The binder covers an exposed β-strand edge on an IrrE N-terminal-like domain-containing protein, where free backbone groups lie beside two acidic side chains and a patch of tyrosine and valine. All structures and outcomes described here are unverified predictions from a structural model.

Target: MDKIKVHKIVNEIKERYAIIGPSVNPIDIANELSINVYEVDNLNANGEKVSGAISHNDGDIDIYVNAQDTNERKKFTIAHELGHYFLDHLNKNPKMVDLLFRDDNHNLAKEEKEADEFAGCILMDEKEIRNRYKKATSIGMTEDTKISILANIFNVSKPAMYTRLKNLELIKS

Starting minibinder: MTIKEKYKELFKKVSELAKKSDFKKAYKLKKENGFSVGVAVRLNKPATDEDVYALVDNKLLSFDEYIKKLKEEEEKQ

Modelled complex:
């Protein structure tokens, strides 16, 4: 994963679209790009259920999310798929389905990690996280309570917030 | 009521629930009536009837296209 490239692109996008947290709605970004986002109640790839997909077909870009997922999961999925768009991953991939969150292809694994990093950075701004985590710590909240409170504030899942805090080295692995 | 008319009515009801993002009720209604077609709704704006699609074989079909496909399959049987 090229973290420096991902963070540079995220910062440009936050400035370009005036993204202000803590709760970021990635559908607003999709609207600015004329990217359609669809909820679908039977989203499968190669016979397996998937959380999302992005297609690039004759210049049209569409994002699909599994309608059965929670709102927080859908939000992360949309941000993840936008990551593929902004990080220029679509030039290498076929039209419809490339997202099983599993692959044996080394290049696909890198691109999936970059898209996850993009989604984390867009949805959970580092500066906002650090400031709020420090405040919660100073008040004496337990680690689990801090994760739960921040997940609610940023409108993301607890596992997503836990991963973000680990990646920012605010909690130990 | 024909099979086509039954599926038309079910798709309408499921589509109204899907436009309100009530996919739990939409799924339940589909299961109770043996209606297995996927439904897709555009999220970028409040949904109208033109923003609801049937998902068939990983393709988005308008309501009219879906009904046409059902008629073609019926004629092949």
């Amino acid at each position: 994963m090229d973290k420096i490239k991902v963070h540079k692109i995220v910062n440009e996008i936050k400035e370009r679209y005036a993204i202000i947290g803590p709760s970021v709605n990635p559908i607003d970004i999709a609207n600015e790009l004329s990217i359609n986002v669809y909820e679908v109640d039977n989203l499968n790839a190669n016979g397996e259920k998937v959380s999302g997909a992005i297609s690039h077909n004759d210049g049209d870009i569409d994002i699909y999310v599994n309608a059965q997922d929670t709102n927080e999961r859908k939000k992360f999925t949309i941000a993840h798929e936008l990551g593929h768009y902004f990080l220029d991953h679509l030039n290498k991939n076929p039209k419809m389905v490339d997202l099983l969150f599993r692959d044996d292809n080394h290049n696909l694994a890198k691109e999936e990690k970059e898209a996850d990093e993009f989604a984390g950075c867009i949805l959970m701004d580092e500066k906002e996280i650090r400031n709020r985590y420090k405040k919660a710590t100073s008040i004496g909240m337990t680690e689990d309570t801090k994760i739960s409170i921040l997940a609610n504030i940023f409108n993301v899942s607890k596992p997503a917030m836990y991963t973000r805090l680990k990646n920012l080295e605010l909690i130990k692995s | 009521m024909t099979i086509k008319e039954k599926y038309k009515e079910l798709f309408k009801k499921v589509s109204e629930l899907a436009k309100k993002s009530d996919f739990k009720k939409a799924y339940k209604l589909k299961k109770e009536n043996g209606f297995s077609v996927g439904v897709a709704v555009r999220l970028n704006k409040p949904a109208t009837d033109e923003d609801v699609y049937a998902l068939v074989d990983n393709k988005l079909l308008s309501f009219d296209e879906y009904i046409k496909k059902l008629k073609e399959e019926e004629e092949k049987q």

Binder residues Val39, Val41 and Leu43 pair backbone to backbone with target Asp41, Glu39 and Val37, respectively. Binder Arg42, Tyr53, Leu55 and Leu60 cover the patch formed by target Tyr38, Val40 and Tyr64, while the binder's second helix brings Phe23 and Lys30 to the acidic region. Each round alters the template, the best design so far. Residues belong to the binder unless assigned to the target.

## Round 1: Gly38Pro/Val39Ala

The Gly38Pro/Val39Ala mutant looks like a step backward in the model. In the template, loop residue Gly38 grazes target Asp41 and Asn42, and Val39 hydrogen-bonds to that aspartate from the first strand. The variant cannot be placed reliably. Proline may distort the strand's entrance, or alanine may favor a strand less than valine does.

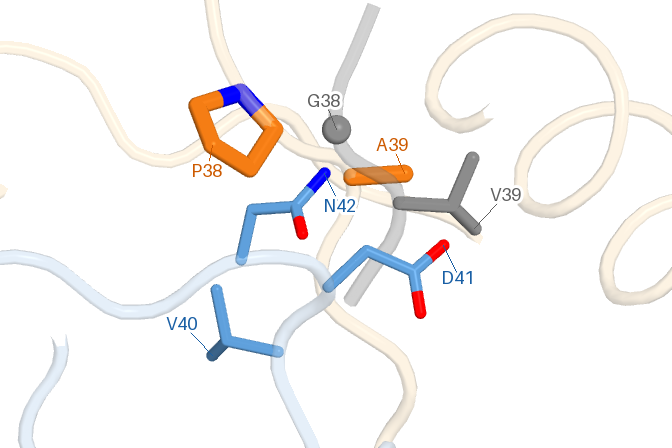
Gly38Pro/Val39Ala, with old side chains gray and new ones orange, beside target Val40, Asp41 and Asn42 in blue. Here and below, any dashes link polar atoms that lie close in one sampled model; the text counts only contacts that most of the models share.

## Round 2: Lys30Tyr/Val39Arg

Lys30Tyr/Val39Arg hurts predicted binding. Both original residues engage target Asp41, Lys30 by a salt bridge and Val39 through its backbone. No dependable complex emerges, suggesting that arginine on the strand does not replace the charge removed from the helix.

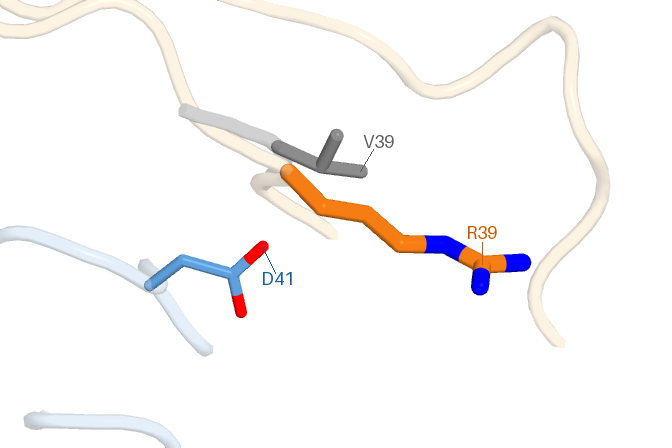
Val39Arg beside target Asp41.

## Round 3: Ser21Arg/Arg42Glu

With Ser21Arg/Arg42Glu, the binder is predicted to bind far more tightly. Loop residue Ser21 only brushes target Glu39, whereas the longer, positive arginine forms a salt bridge with it. On the first strand, Glu42 rests against target Tyr38 as Arg42 did.

Elsewhere, Tyr27 meets target Asn42, Leu55 reaches target Tyr64, and Asn58 gains a backbone hydrogen bond to target Asn57, while Asn44 releases target Asn31, Ile35 and Asn36. The salt bridge is a plausible cause of the gain, but neither substitution is tested alone. Both enter the template.

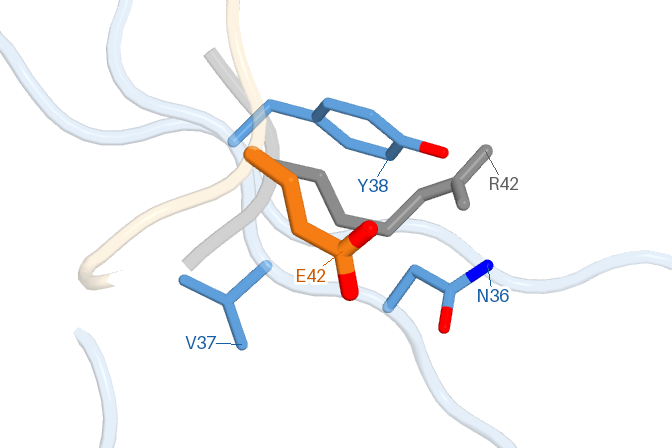
Arg42Glu beside target Asn36, Val37 and Tyr38.

## Round 4: Phe23Tyr/Leu55Arg

The computed outcome for Phe23Tyr/Leu55Arg, against the new template, is a large loss. Phe23 lies against target Glu39, Asp41 and Ala67, and Leu55, on the second strand, covers target Val40 and Tyr64. The variant's placement is uncertain. Burying a charge on that nonpolar patch is probably costly, though the added hydroxyl may also interfere.

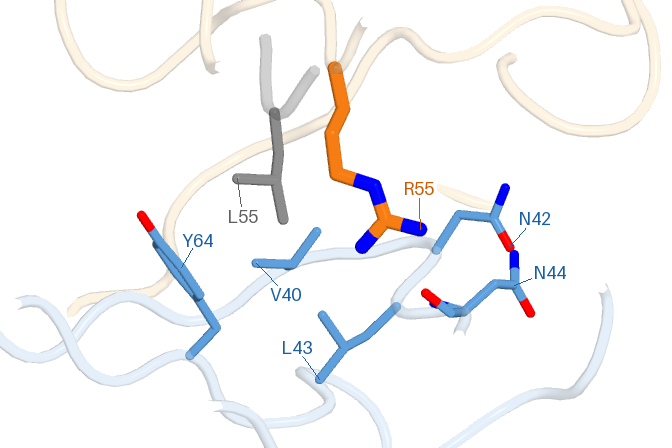
Leu55Arg, overlaid on the template's pose, near target Val40, Leu43 and Tyr64.

## Round 5: Glu42Val/Tyr53Leu

Glu42Val/Tyr53Leu looks like a long step backward in the prediction. Both original side chains touch target Tyr38, from separate strands, and the mutant has no convincing bound arrangement. The shorter aliphatic replacements may cover that ring poorly.

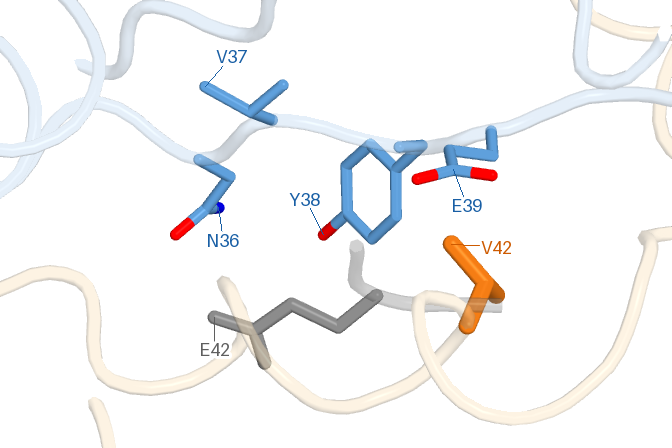
Glu42Val beside target Asn36, Val37, Tyr38 and Glu39.

## Round 6: Val39Trp/Asn44Val

Val39Trp/Asn44Val severely hurts modelled binding. Val39 pairs with target Asp41, while loop residue Asn44 now only skims target Ile27. With no trustworthy complex to inspect, either crowding by the indole or a disturbed loop could be responsible.

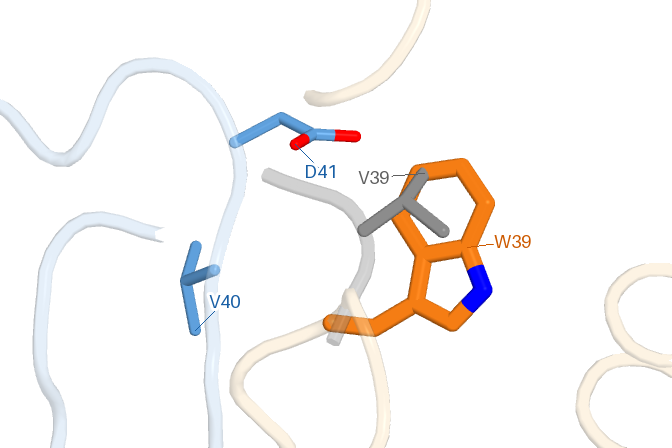
Val39Trp beside target Val40 and Asp41.

## Round 7: Arg21Val/Leu55Val

With Arg21Val/Leu55Val, the binder is expected to hold the target far less tightly. Valine cannot reproduce the salt bridge from Arg21 to target Glu39, and it has less reach than Leu55 toward target Val40 and Tyr64. The model settles on no clear pose, and the two effects cannot be separated.

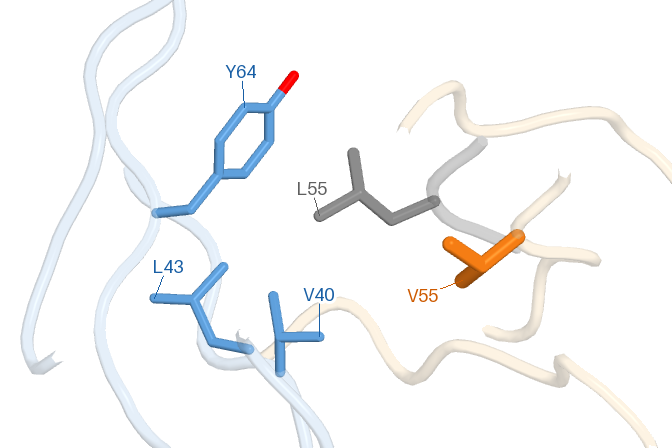
Leu55Val, overlaid on the template's pose, near target Val40, Leu43 and Tyr64.

## Round 8: Glu42Gly/Lys59Gln

The predicted result for Glu42Gly/Lys59Gln, relative to the template, is a loss. Glycine retains only a trace of the contact between Glu42 and target Tyr38. Position 59, on the third strand, trades a glancing contact with target Asn57 for one with target Met96. Ala40 settles against target Tyr38 and Asn44 regains hydrogen bonds, but Asn58 loses its own. Reduced packing and a more flexible strand may explain the decline.

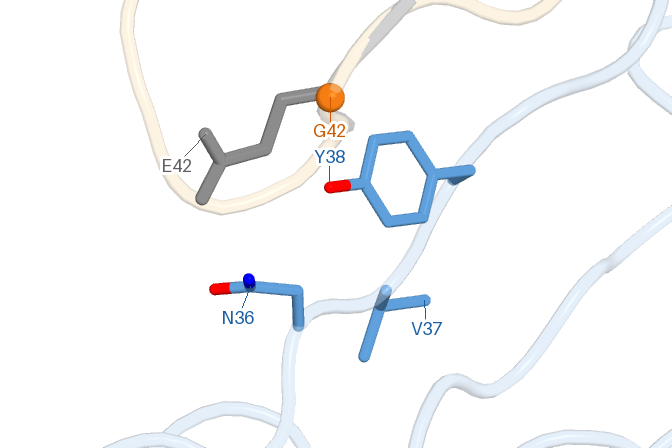
Glu42Gly beside target Asn36, Val37 and Tyr38.

## Round 9: Leu60Trp

The Leu60Trp mutant looks like a major setback in the model. Leu60, on the third strand, fits against target Tyr38 and Tyr64. Tryptophan yields no reliable complex, suggesting that its rigid double ring is too large for the site.

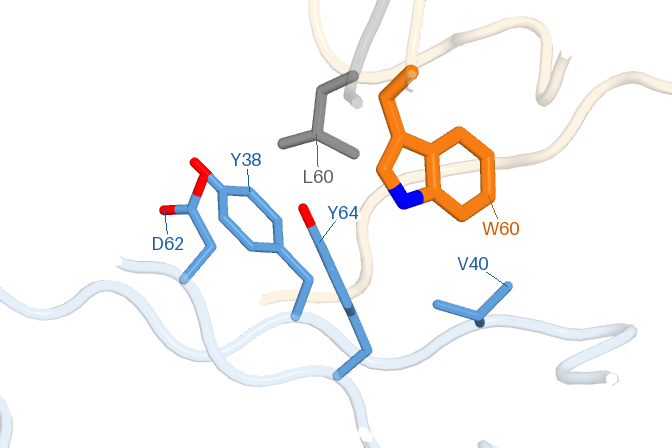
Leu60Trp, overlaid on the template's pose, near target Tyr38, Val40, Asp62 and Tyr64.

## Round 10: Glu42Arg/Leu60Tyr

Glu42Arg/Leu60Tyr greatly weakens predicted binding. Arg42 still touches target Tyr38, and Tyr60 keeps leucine's contacts with target Tyr38 and Tyr64. However, Leu55 leaves target Tyr64, and Asn58 loses its bond to target Asn57. Both contacts were also absent in the starting design, which had Arg42, so the larger ring cannot be assumed to act alone.

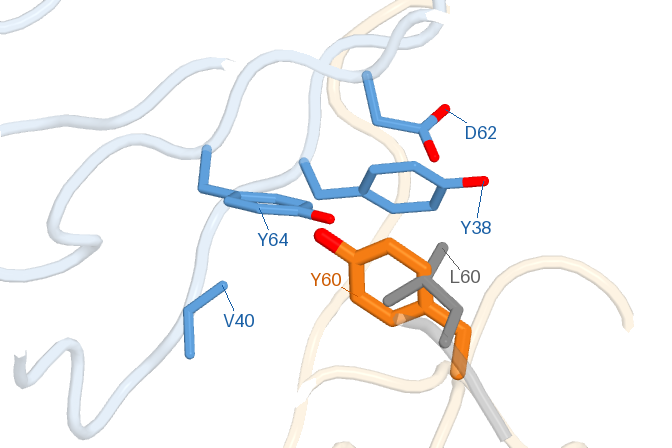
Leu60Tyr beside target Tyr38, Val40, Asp62 and Tyr64.

## Round 11: Ser36Tyr

With Ser36Tyr, computed binding is far weaker. Ser36 sits in a loop, lightly touching target Asn42, and the tyrosine variant has no well-defined placement. That slight contact explains little, although the loop may lack room for a ring.

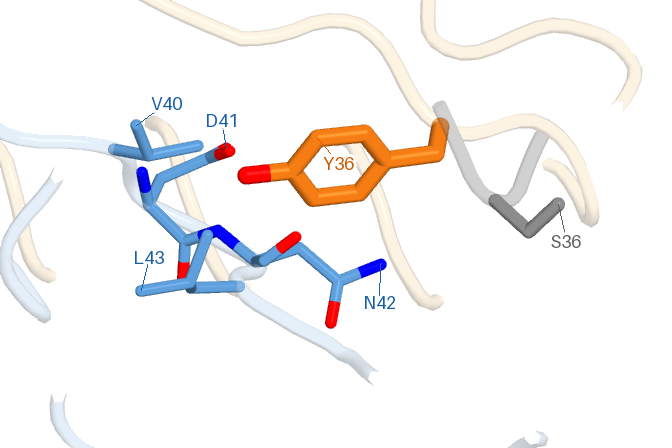
Ser36Tyr, overlaid on the template's pose, near target Asp41, Asn42 and Leu43.

## Round 12: Asn44Leu

The modelled outcome for Asn44Leu is a large loss against the template. Asn44 only grazes target Ile27, yet the leucine variant cannot be positioned with confidence. The contacts do not explain this. Asparagine may support a loop shape that leucine, and the valine tried earlier, disfavor.

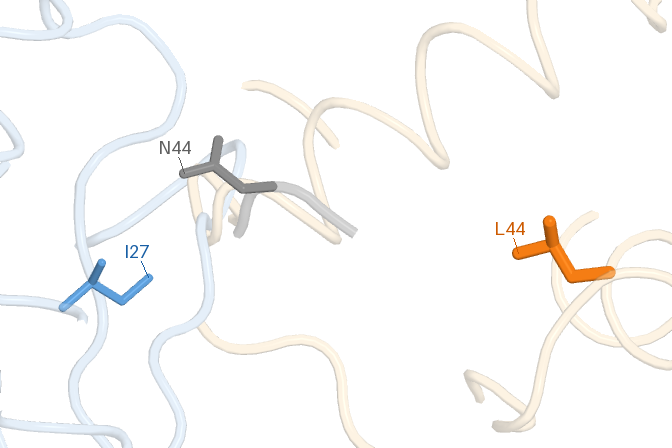
Asn44Leu, overlaid on the template's pose, near target Ile27.

## Round 13: Ala40Ser

Ala40Ser looks like a large step backward in predicted binding. Ala40 lies within the pairing strand, just touching target Tyr38, Glu39 and Val40. Serine leaves the bound arrangement unresolved, perhaps because its hydroxyl would be buried without a partner.

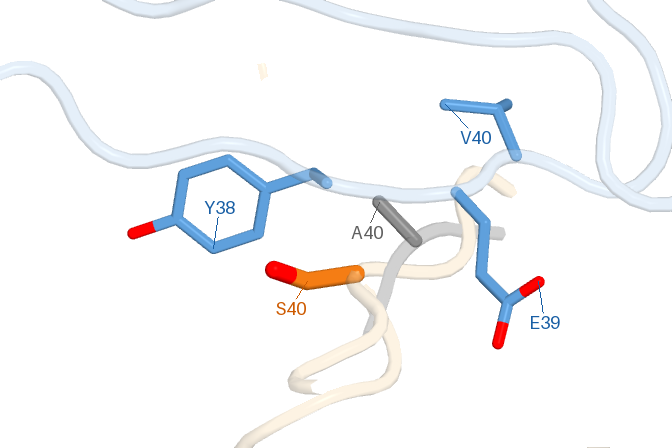
Ala40Ser, overlaid on the template's pose, near target Tyr38, Glu39 and Val40.

## Round 14: Lys24Thr/Val41Tyr

Lys24Thr/Val41Tyr badly hurts computed binding. Lys24, on the second helix, brushes target Gln68, and Val41 pairs with the backbone of target Glu39. No credible complex results. Tyrosine's bulk may displace the strand, or threonine may unsettle the helix.

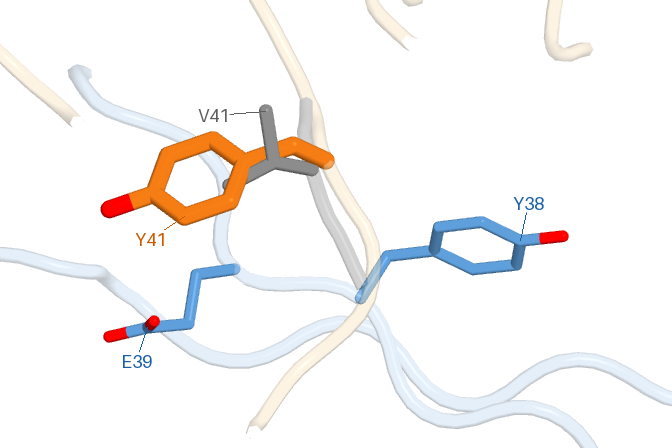
Val41Tyr beside target Tyr38 and Glu39.

## Round 15: Ala26Gly/Glu42Trp

With Ala26Gly/Glu42Trp, the binder is predicted to bind much less tightly. Position 26 loses its faint contact with target Asp41, while Trp42 keeps the packing against target Tyr38 and adds a hydrogen bond to it. Ala40 and Asn44 also gain contacts, but Leu55 parts from target Tyr64 and Asn58 from target Asn57. Those losses, or glycine's tendency to loosen helices, may outweigh the additions.

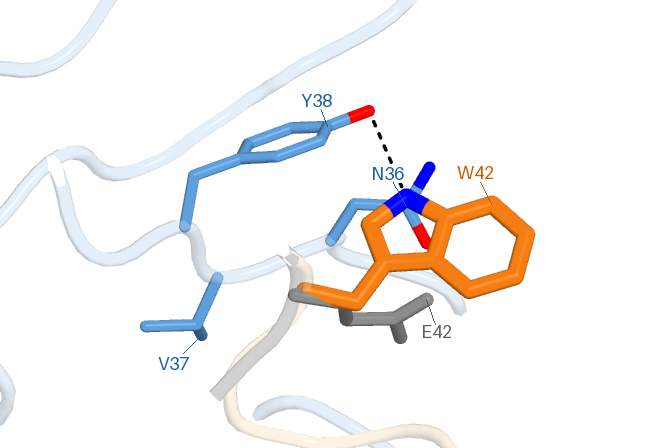
Glu42Trp beside target Asn36, Val37 and Tyr38.

## Round 16: Lys30His/Val39Tyr

Compared with the template, Lys30His/Val39Tyr gives a large predicted loss. Tyr39 preserves the backbone bonds to target Asp41, and Ala40 gains packing against target Tyr38. The shorter, mostly neutral His30 forfeits the salt bridge, merely skimming target Asp41 and Asn42. That is a likely cause, although tyrosine may contribute.

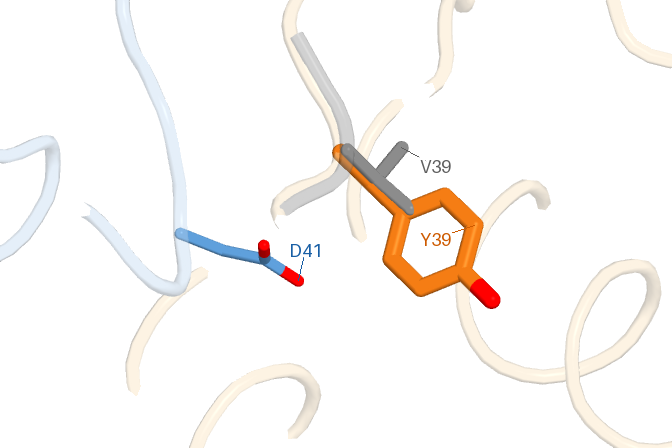
Val39Tyr beside target Asp41.

## Round 17: Ala40Leu

The Ala40Leu mutant looks like a severe setback in the model. Alanine's light contacts with target Tyr38, Glu39 and Val40 give way to an uncertain pose. Since polar serine and nonpolar leucine both fare badly, limited space is a reasonable inference.

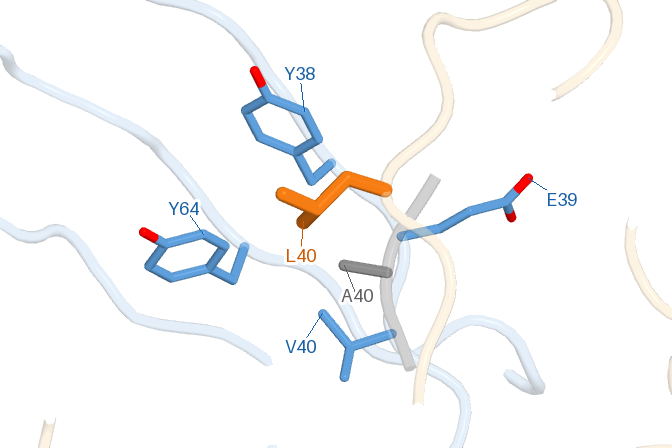
Ala40Leu, overlaid on the template's pose, near target Tyr38, Glu39, Val40 and Tyr64.

## Round 18: Tyr27Leu

Tyr27Leu helps predicted binding. Leucine, on the second helix, rests against target Asn42 as tyrosine did, and Ala40 now packs against target Tyr38. The smaller, helix-favoring residue may let the binder seat more closely. It joins the template.

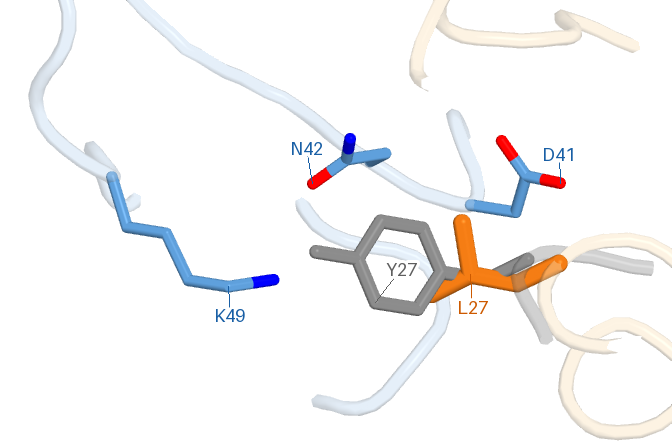
Tyr27Leu beside target Asp41, Asn42 and Lys49.

## The resulting interface

The best design carries Ser21Arg/Tyr27Leu/Arg42Glu. It is predicted to bind far better than the start, with a confidently modelled interface.

Final sequence: MTIKEKYKELFKKVSELAKKRDFKKALKLKKENGFSVGVAVELNKPATDEDVYALVDNKLLSFDEYIKKLKEEEEKQ

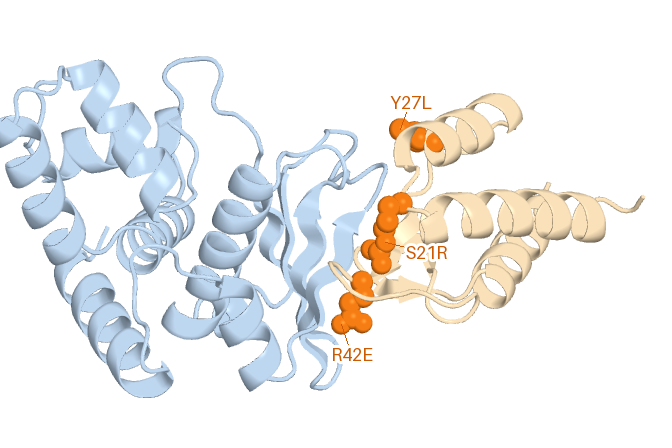
The final complex, with the target pale blue, the binder pale orange and the Ser21Arg/Tyr27Leu/Arg42Glu side chains as orange spheres.

The predictions favor a binder that pairs with the target's strand edge through Val39, Val41 and Leu43, with a small alanine at position 40. Long, positive side chains suit the acids, Arg21 meeting target Glu39 and Lys30 meeting target Asp41, with Phe23 and Leu27 packed nearby. Glu42 and Tyr53 flank target Tyr38, and leucines at 55 and 60 complete the cover of the tyrosine and valine patch.

Single substitutions argue against enlarging Ala40, putting bulky rings at 36 or 60, or placing leucine at 44. Paired substitutions suggest, less firmly, keeping both salt bridges and the strand valines, and avoiding charge at 55 or glycine within the contacting helix and strand.